# A minibinder for a bacterial YhcH/YjgK/YiaL family protein

Picture an arginine on a loop, with a tyrosine on the strand beside it, offering a positive charge and a surface for packing in one place. It is a landmark of the site we are looking at, a stretch of strands and loops on a bacterial YhcH/YjgK/YiaL family protein.

Here is the target: MIIDRLEKASLYQGVHKRLAVALDYLRNTDLGKIAPGTYEIEGRKVYVMVQQYETKLREKGRWEAHRKYIDVQFVHQGAELFGYANLGEMKEIQYDETKDFLSLQGEERGDFFRVSQGTLVILFPQDAHMPGMAISAPQPVKKFVVKVAIEG

And here is our starting minibinder, 93 residues long: GGKSAAEAKELAERLMFDINNFQADSDDQAKQKAAIKKALEELLDIAQNGDKEARQYALQALKSLVFQAEVGPPDNLVFDPNTLAMIKKILAQ

Backbone model:
């Protein structure tokens, strides 16, 4: 897992060619003007989910991972509580191949931290995560989740 | 009536917000579904009957919604397959 500020994104552009595309998108786009929705950046190889939602109570949090895509998450507005653990500490429940969504059970494990406005989180297939939780009370968040295909 | 491009954009943003905040275990699930259905119907009307700029925004939003249904988390609101097929048919025109 990489967690940093968006202005430091150039440090990570060499990790994967499509990760560079995702990071350039986030740095060079007027994110405040992008409506919620799901949009292609480079076909289905790089696409973005622009999400606007209220954070949910921690009890409703859900552990997940992705096998085929790197997650590049950027909080544009607001803040959320974010859970992290290595996939090896998790129990795998079900993999939805069409959606590239691995459902996991954490068994009281993981590290939880605040992800606030301007924070970049890069998640690889071994990075189990629980996003979108309220720090205290539910609050509005605008978040960009760029999906970066690893293969192909 | 004739909705503007700004009204189409605002409607699309409201629809996506409601979808992203949908709670299947909520006591008001039926009200949430009804609001989402109503907003979707209004957006579909704009896509078919609006002026050129408003239609472009509505079609883009519908394309985005279909894409999200295909690739988004499995716990998101699941649209009826007939509804998704209808949206895809409109997008192909």

Nothing here is measured in a lab: the structures are predicted, and every outcome is computed from the modelled interface.

The binder's helix 1 lies against target Pro36 and Gln52 to Glu54. Helix 3 covers target Thr38 to Glu40, along with our landmark Arg44 and Tyr47, and the following loop reaches target Arg62, Lys99 and Phe101. Each variant is compared with the parent sequence, the best design so far, and its substitutions carry forward only if predicted binding improves.

## The two contact helices

We begin with F17S, F67Y and V71P together, and predicted binding is greatly reduced. In the parent sequence, Phe17 rests on target Gln52, Val71 on target Tyr47, and Phe67 spreads across target Thr38, Tyr39, Glu40, Arg44 and Tyr47. The variant cannot be placed reliably on the target. Proline may distort helix 3, but we cannot separate the three changes.

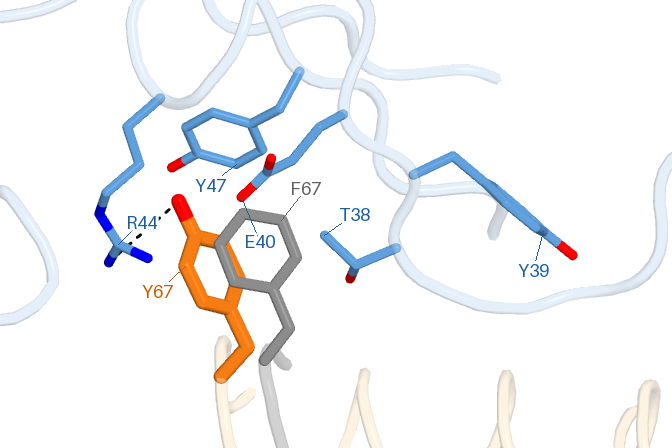
Binder F67Y is shown with the old side chain in gray, the new one in orange, and target Thr38, Tyr39, Glu40, Arg44 and Tyr47 in blue. These views use one predicted model apiece and draw its polar contacts as dashes; a bond that most other predictions lack is treated as absent in the text.

On helix 1, E13L is predicted to be neutral. The glutamate only grazes target Ala35, while the leucine settles against target Pro36. That small hydrophobic contact apparently adds little, and we keep the glutamate.

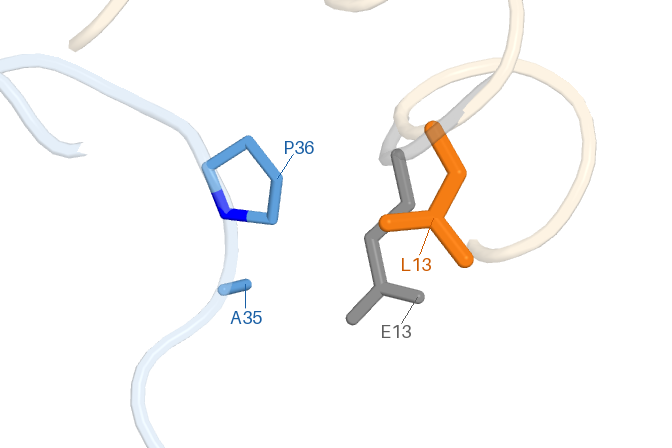
Binder E13L appears beside target Ala35 and Pro36.

Further along that helix, N21F is predicted to bind much worse. Binder Asn21 lies against target Tyr53 and hydrogen bonds to the backbone of Glu54. Phenylalanine touches both, plus target Gln52, but its ring cannot make that bond, and the extra packing seems a poor exchange.

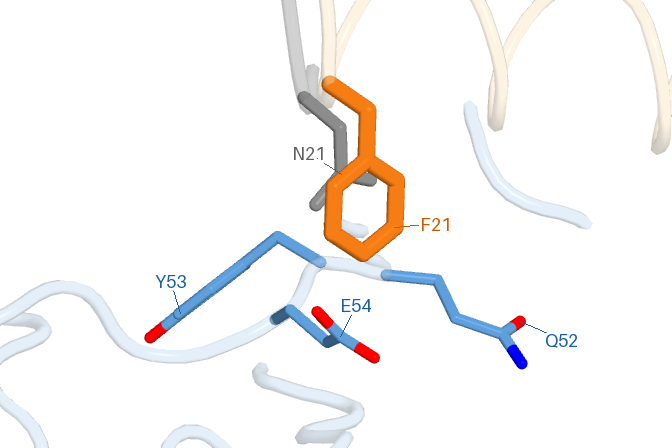
Binder N21F is drawn with target Gln52, Tyr53 and Glu54.

Now combine N20Y, E70Y and D75L: the predicted effect is strongly negative. Binder Tyr20 gains packing against target Gln51, but the other two substitutions remove salt bridges to target Arg44 and Arg62. The bridge from binder Asp25 to target Lys60 also disappears. Losing these charge pairs together plausibly outweighs the scattered new contacts.

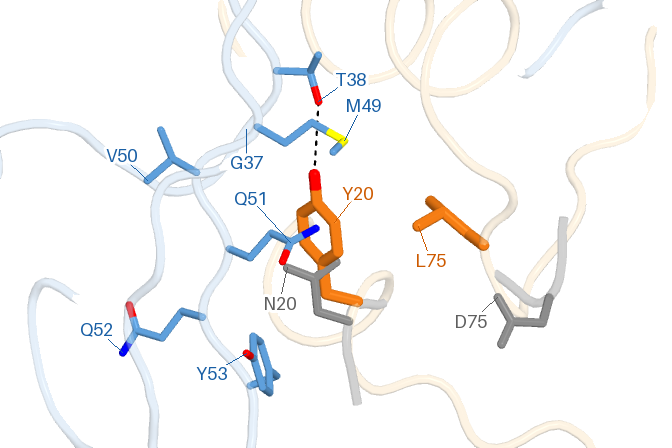
Binder N20Y and D75L are shown in a view that includes target Gly37, Thr38 and Met49 through Tyr53.

## Helix 3 and its surroundings

With S64T, predicted binding is sharply reduced. Binder Ser64 hydrogen bonds to the backbone of target Thr38. Threonine presses against target Gly37, Thr38 and Tyr39 and loses the bond. Notice that it still has a hydroxyl, so the added methyl probably prevents a close, well-aligned approach.

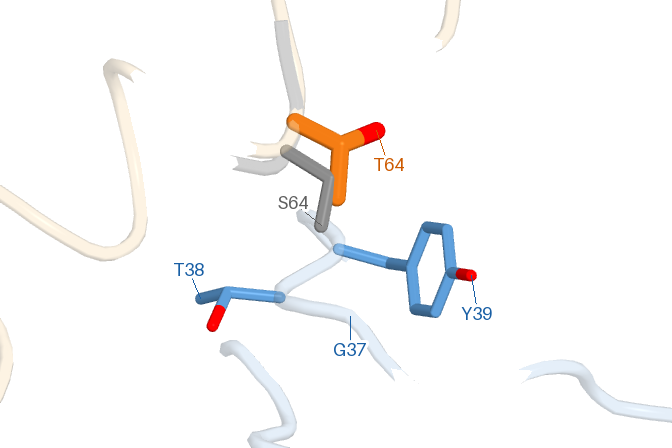
Binder S64T sits beside target Gly37, Thr38 and Tyr39.

At the end of helix 3, V71Y is predicted to be deleterious. The valine nestles against target Tyr47, whereas the tyrosine leans on target Arg44, hydrogen bonds to it, and makes a backbone hydrogen bond with Tyr47. But binder Phe67 loses target Tyr39, and binder Gln68 loses its bond to target Thr38. The larger ring may unseat its neighbours.

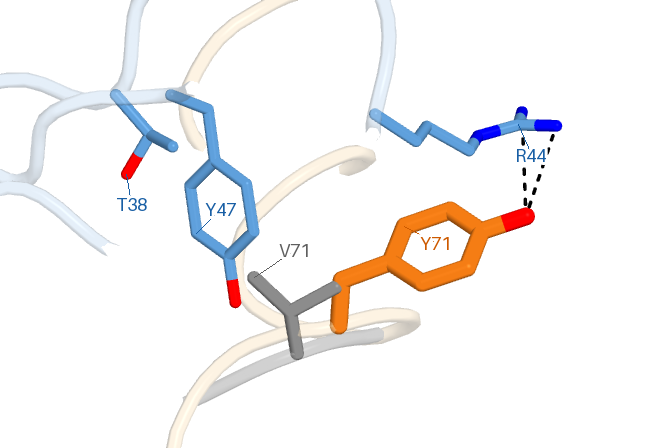
Binder V71Y is shown among target Thr38, Arg44 and Tyr47.

The variant carrying F17H, F67L and D75N is predicted to bind more weakly. Binder His17 hardly reaches target Gln52, Leu67 gives up target Glu40 and Tyr47, and uncharged Asn75 loses the salt bridge to target Arg62. Any of these losses could contribute.

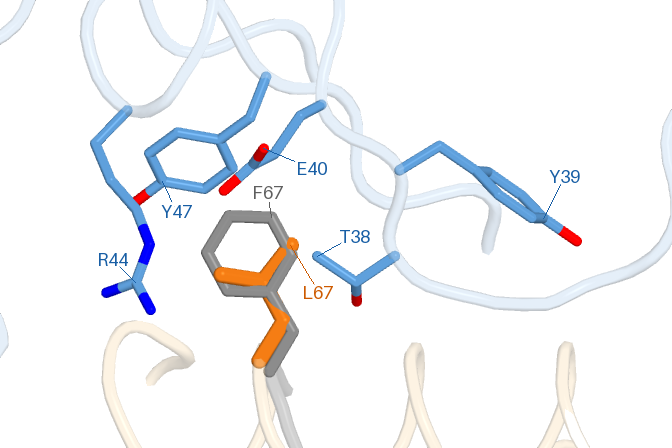
Binder F67L faces target Thr38, Tyr39, Glu40, Arg44 and Tyr47.

## Helix 1 and the target strands

Near the start of helix 1, K9R leaves predicted binding unchanged. Neither side chain makes a lasting contact with the target, and the charge stays the same.

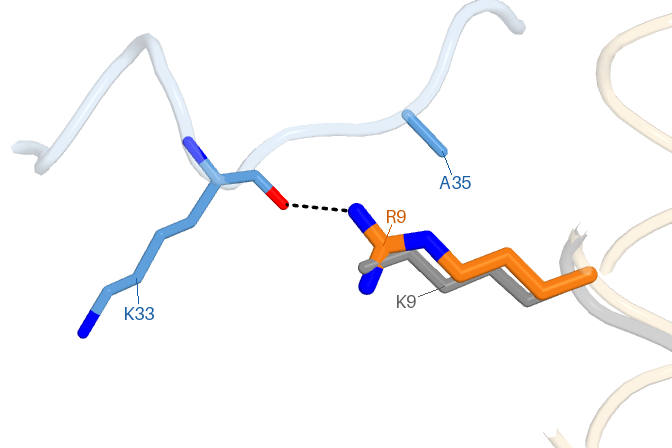
Binder K9R is drawn with target Lys33 and Ala35.

Take N21Y, Q60M and S64L together, and the design is predicted to bind far more weakly. Binder Tyr21 forms hydrogen bonds with target Gln52 and Glu54 but leaves Tyr53. On helix 3, Met60 loses a faint contact with target Tyr39, and Leu64 cannot make serine's bond to the target Thr38 backbone. Binder Phe17 and Asn20 now meet target Pro36, suggesting that the bulkier residues shift the whole pose.

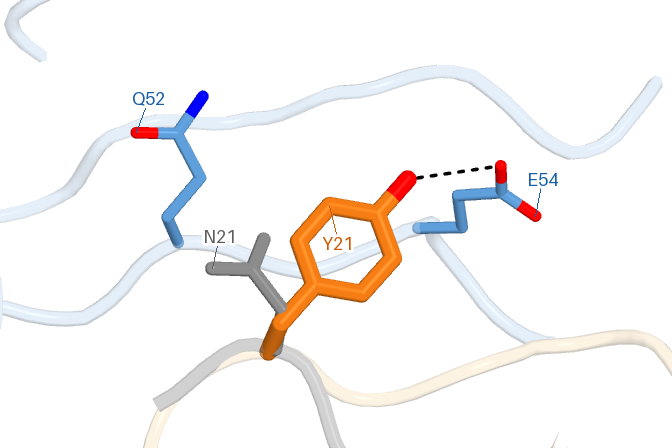
Binder N21Y is shown near target Gln52 and Glu54, with the old binder laid onto the new pose.

## Around target Arg44 and Gln52

For F67N, P74L and D75E, the predicted effect is large and negative. The parent sequence uses these positions to cover the patch around target Tyr47, to rest a proline on target Lys99 and Phe101, and to pair with target Arg62. No dependable pose emerges for the variant, so we cannot say which disruption matters most.

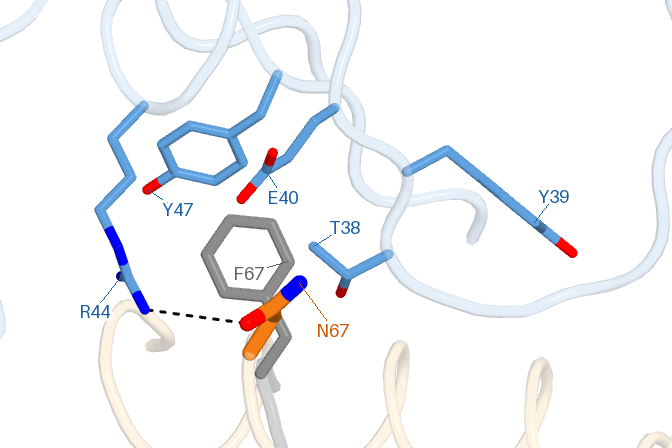
Binder F67N appears with target Thr38 through Glu40, Arg44 and Tyr47.

With F17V, N20G and E70V, predicted binding is essentially unchanged. Binder Val17 still meets target Gln52, and Gly20 replaces an asparagine that only brushes the target. Val70 gives up the salt bridge to target Arg44, so that charge pair looks dispensable, at least in this combination.

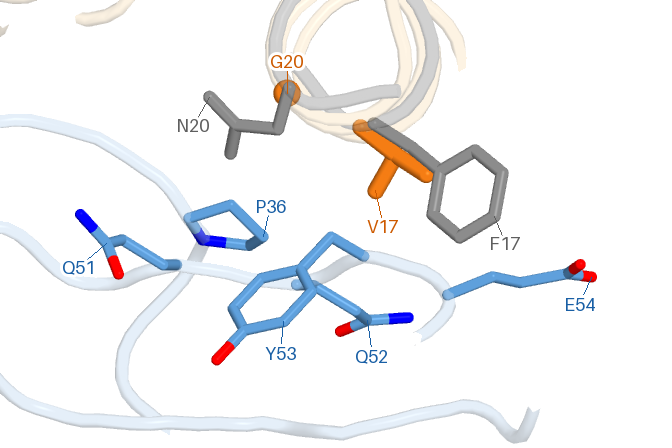
Binder F17V and N20G are shown with target Pro36 and Gln51 through Glu54.

On its own, F67H is predicted to be strongly deleterious. Histidine adds a hydrogen bond to target Arg44 but loses Tyr39 and Glu40, and binder Gln68 lets go of target Thr38. This patch seems to prefer broad nonpolar coverage to a smaller, polar ring.

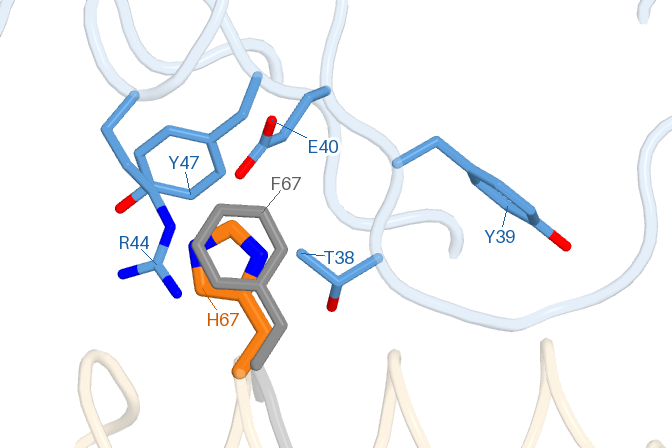
Binder F67H lies by target Thr38, Tyr39, Glu40, Arg44 and Tyr47.

Back on helix 1, N20Q is predicted to bind better. Where asparagine only skims target Gln51 to Tyr53, glutamine hydrogen bonds to the backbones of target Val50 and Gln52. One more methylene apparently brings the amide within reach. Binder Met16 also picks up target Gly37, and this variant becomes the parent sequence.

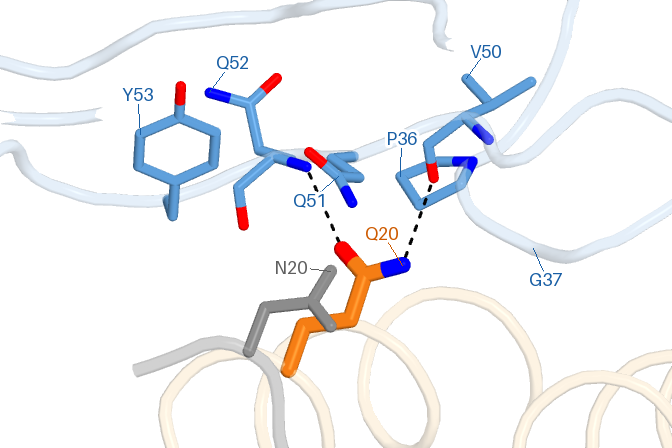
Binder N20Q is drawn with target Pro36, Gly37 and Val50 through Tyr53.

## Helix 2

The charge reversal K37E is predicted to be neutral. Neither residue holds a contact with the target, which probably explains the indifference, and the lysine stays.

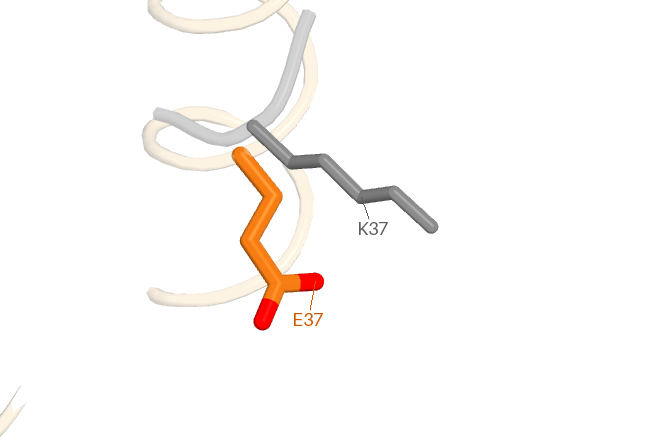
Binder K37E is shown with no target residue close enough to draw.

## Helix 3 and the adjoining loop

When I19V, F67L and G72M come together, predicted binding is reduced. Binder position 19 has no stable target contact either way, and Met72 keeps glycine's backbone hydrogen bond to target Lys99. Leu67 again loses target Glu40 and Tyr47, making it our likeliest suspect, although binder Met16 also slips off target Gly37.

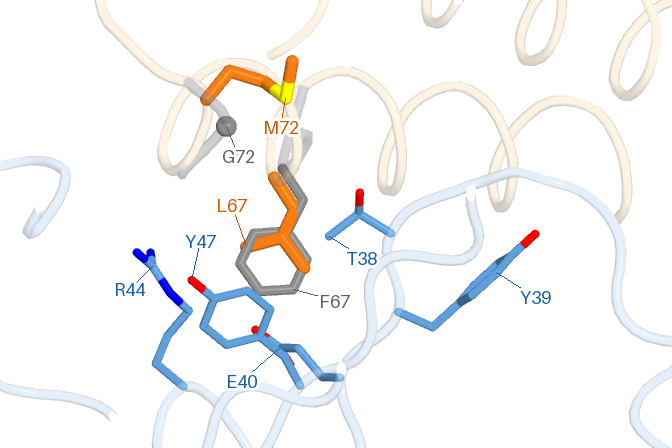
Binder F67L and G72M are shown with target Thr38 through Glu40, Arg44 and Tyr47.

F67Y, this time alone, is predicted to bind worse. The ring keeps most of its partners but loses target Tyr39, and the bond from binder Gln68 to target Thr38 goes too. Accommodating the hydroxyl may nudge the ring out of position.

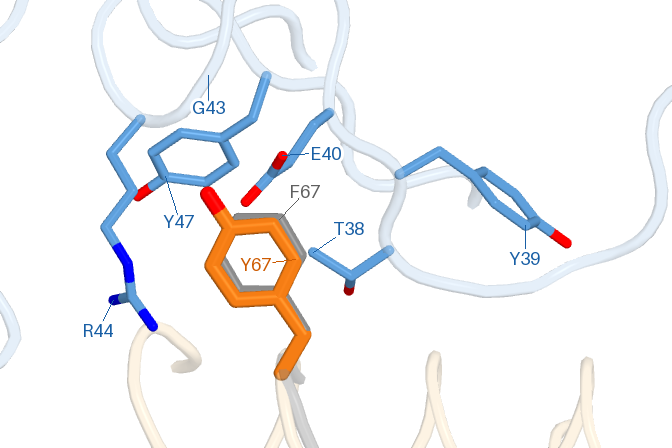
Binder F67Y appears among target Thr38 through Glu40, Gly43, Arg44 and Tyr47.

The combination of I19V, Q68T and G72M is predicted to bind more tightly. Binder Val19 stays off the target, Thr68 preserves the hydrogen bond to target Thr38, and Met72 preserves the backbone bond to target Lys99. The gains lie nearby: binder Glu70 adds a backbone bond to Lys99, Val71 reaches target Met49, and Pro74 reaches target Asp96, while Glu13 loses target Ala35. Perhaps the shorter threonine lets this region settle closer, but no variant isolates it. All three substitutions are kept.

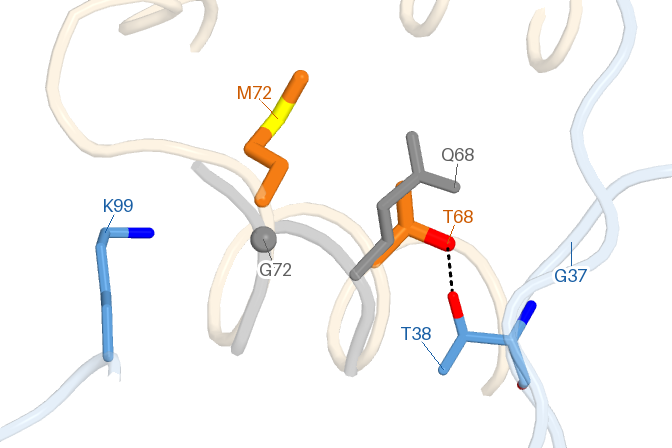
Binder Q68T and G72M are drawn with target Gly37, Thr38 and Lys99.

## The whole interface

The best design carries I19V, N20Q, Q68T and G72M. It is predicted to bind far better than the start, with a confidently modelled interface.

Here is its sequence: GGKSAAEAKELAERLMFDVQNFQADSDDQAKQKAAIKKALEELLDIAQNGDKEARQYALQALKSLVFTAEVMPPDNLVFDPNTLAMIKKILAQ

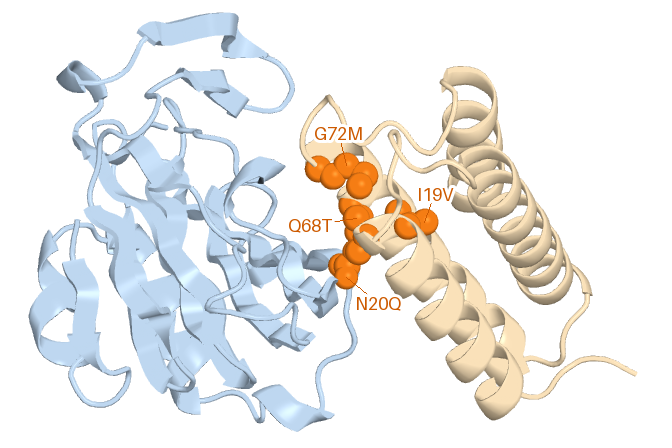
The final complex shows the target in pale blue and the binder in pale orange, with the side chains changed by I19V, N20Q, Q68T and G72M as orange spheres.

So what does this target want? The predictions favor phenylalanine at binder position 67, spanning target Thr38 to Glu40, Arg44 and Tyr47. Every variant that replaces it fares worse. They also favor polar side chains sized to reach the target backbone: glutamine at 20, asparagine at 21 and serine at 64.

Around that core, the favored binder has Thr68 bonding to target Thr38, a compact Val71 against target Tyr47 and Met49, and backbone bonds to target Lys99. Its Pro73 and Pro74 lie on target Phe101, and its Asp25 and Asp75 pair with target Lys60 and Arg62, though none of these four is tested alone.

The predictions argue against added bulk at binder positions 21, 64 and 71, a smaller or more polar residue at 67, and removing several salt bridges at once. On this surface, a new contact seldom makes up for displacing a well-placed one.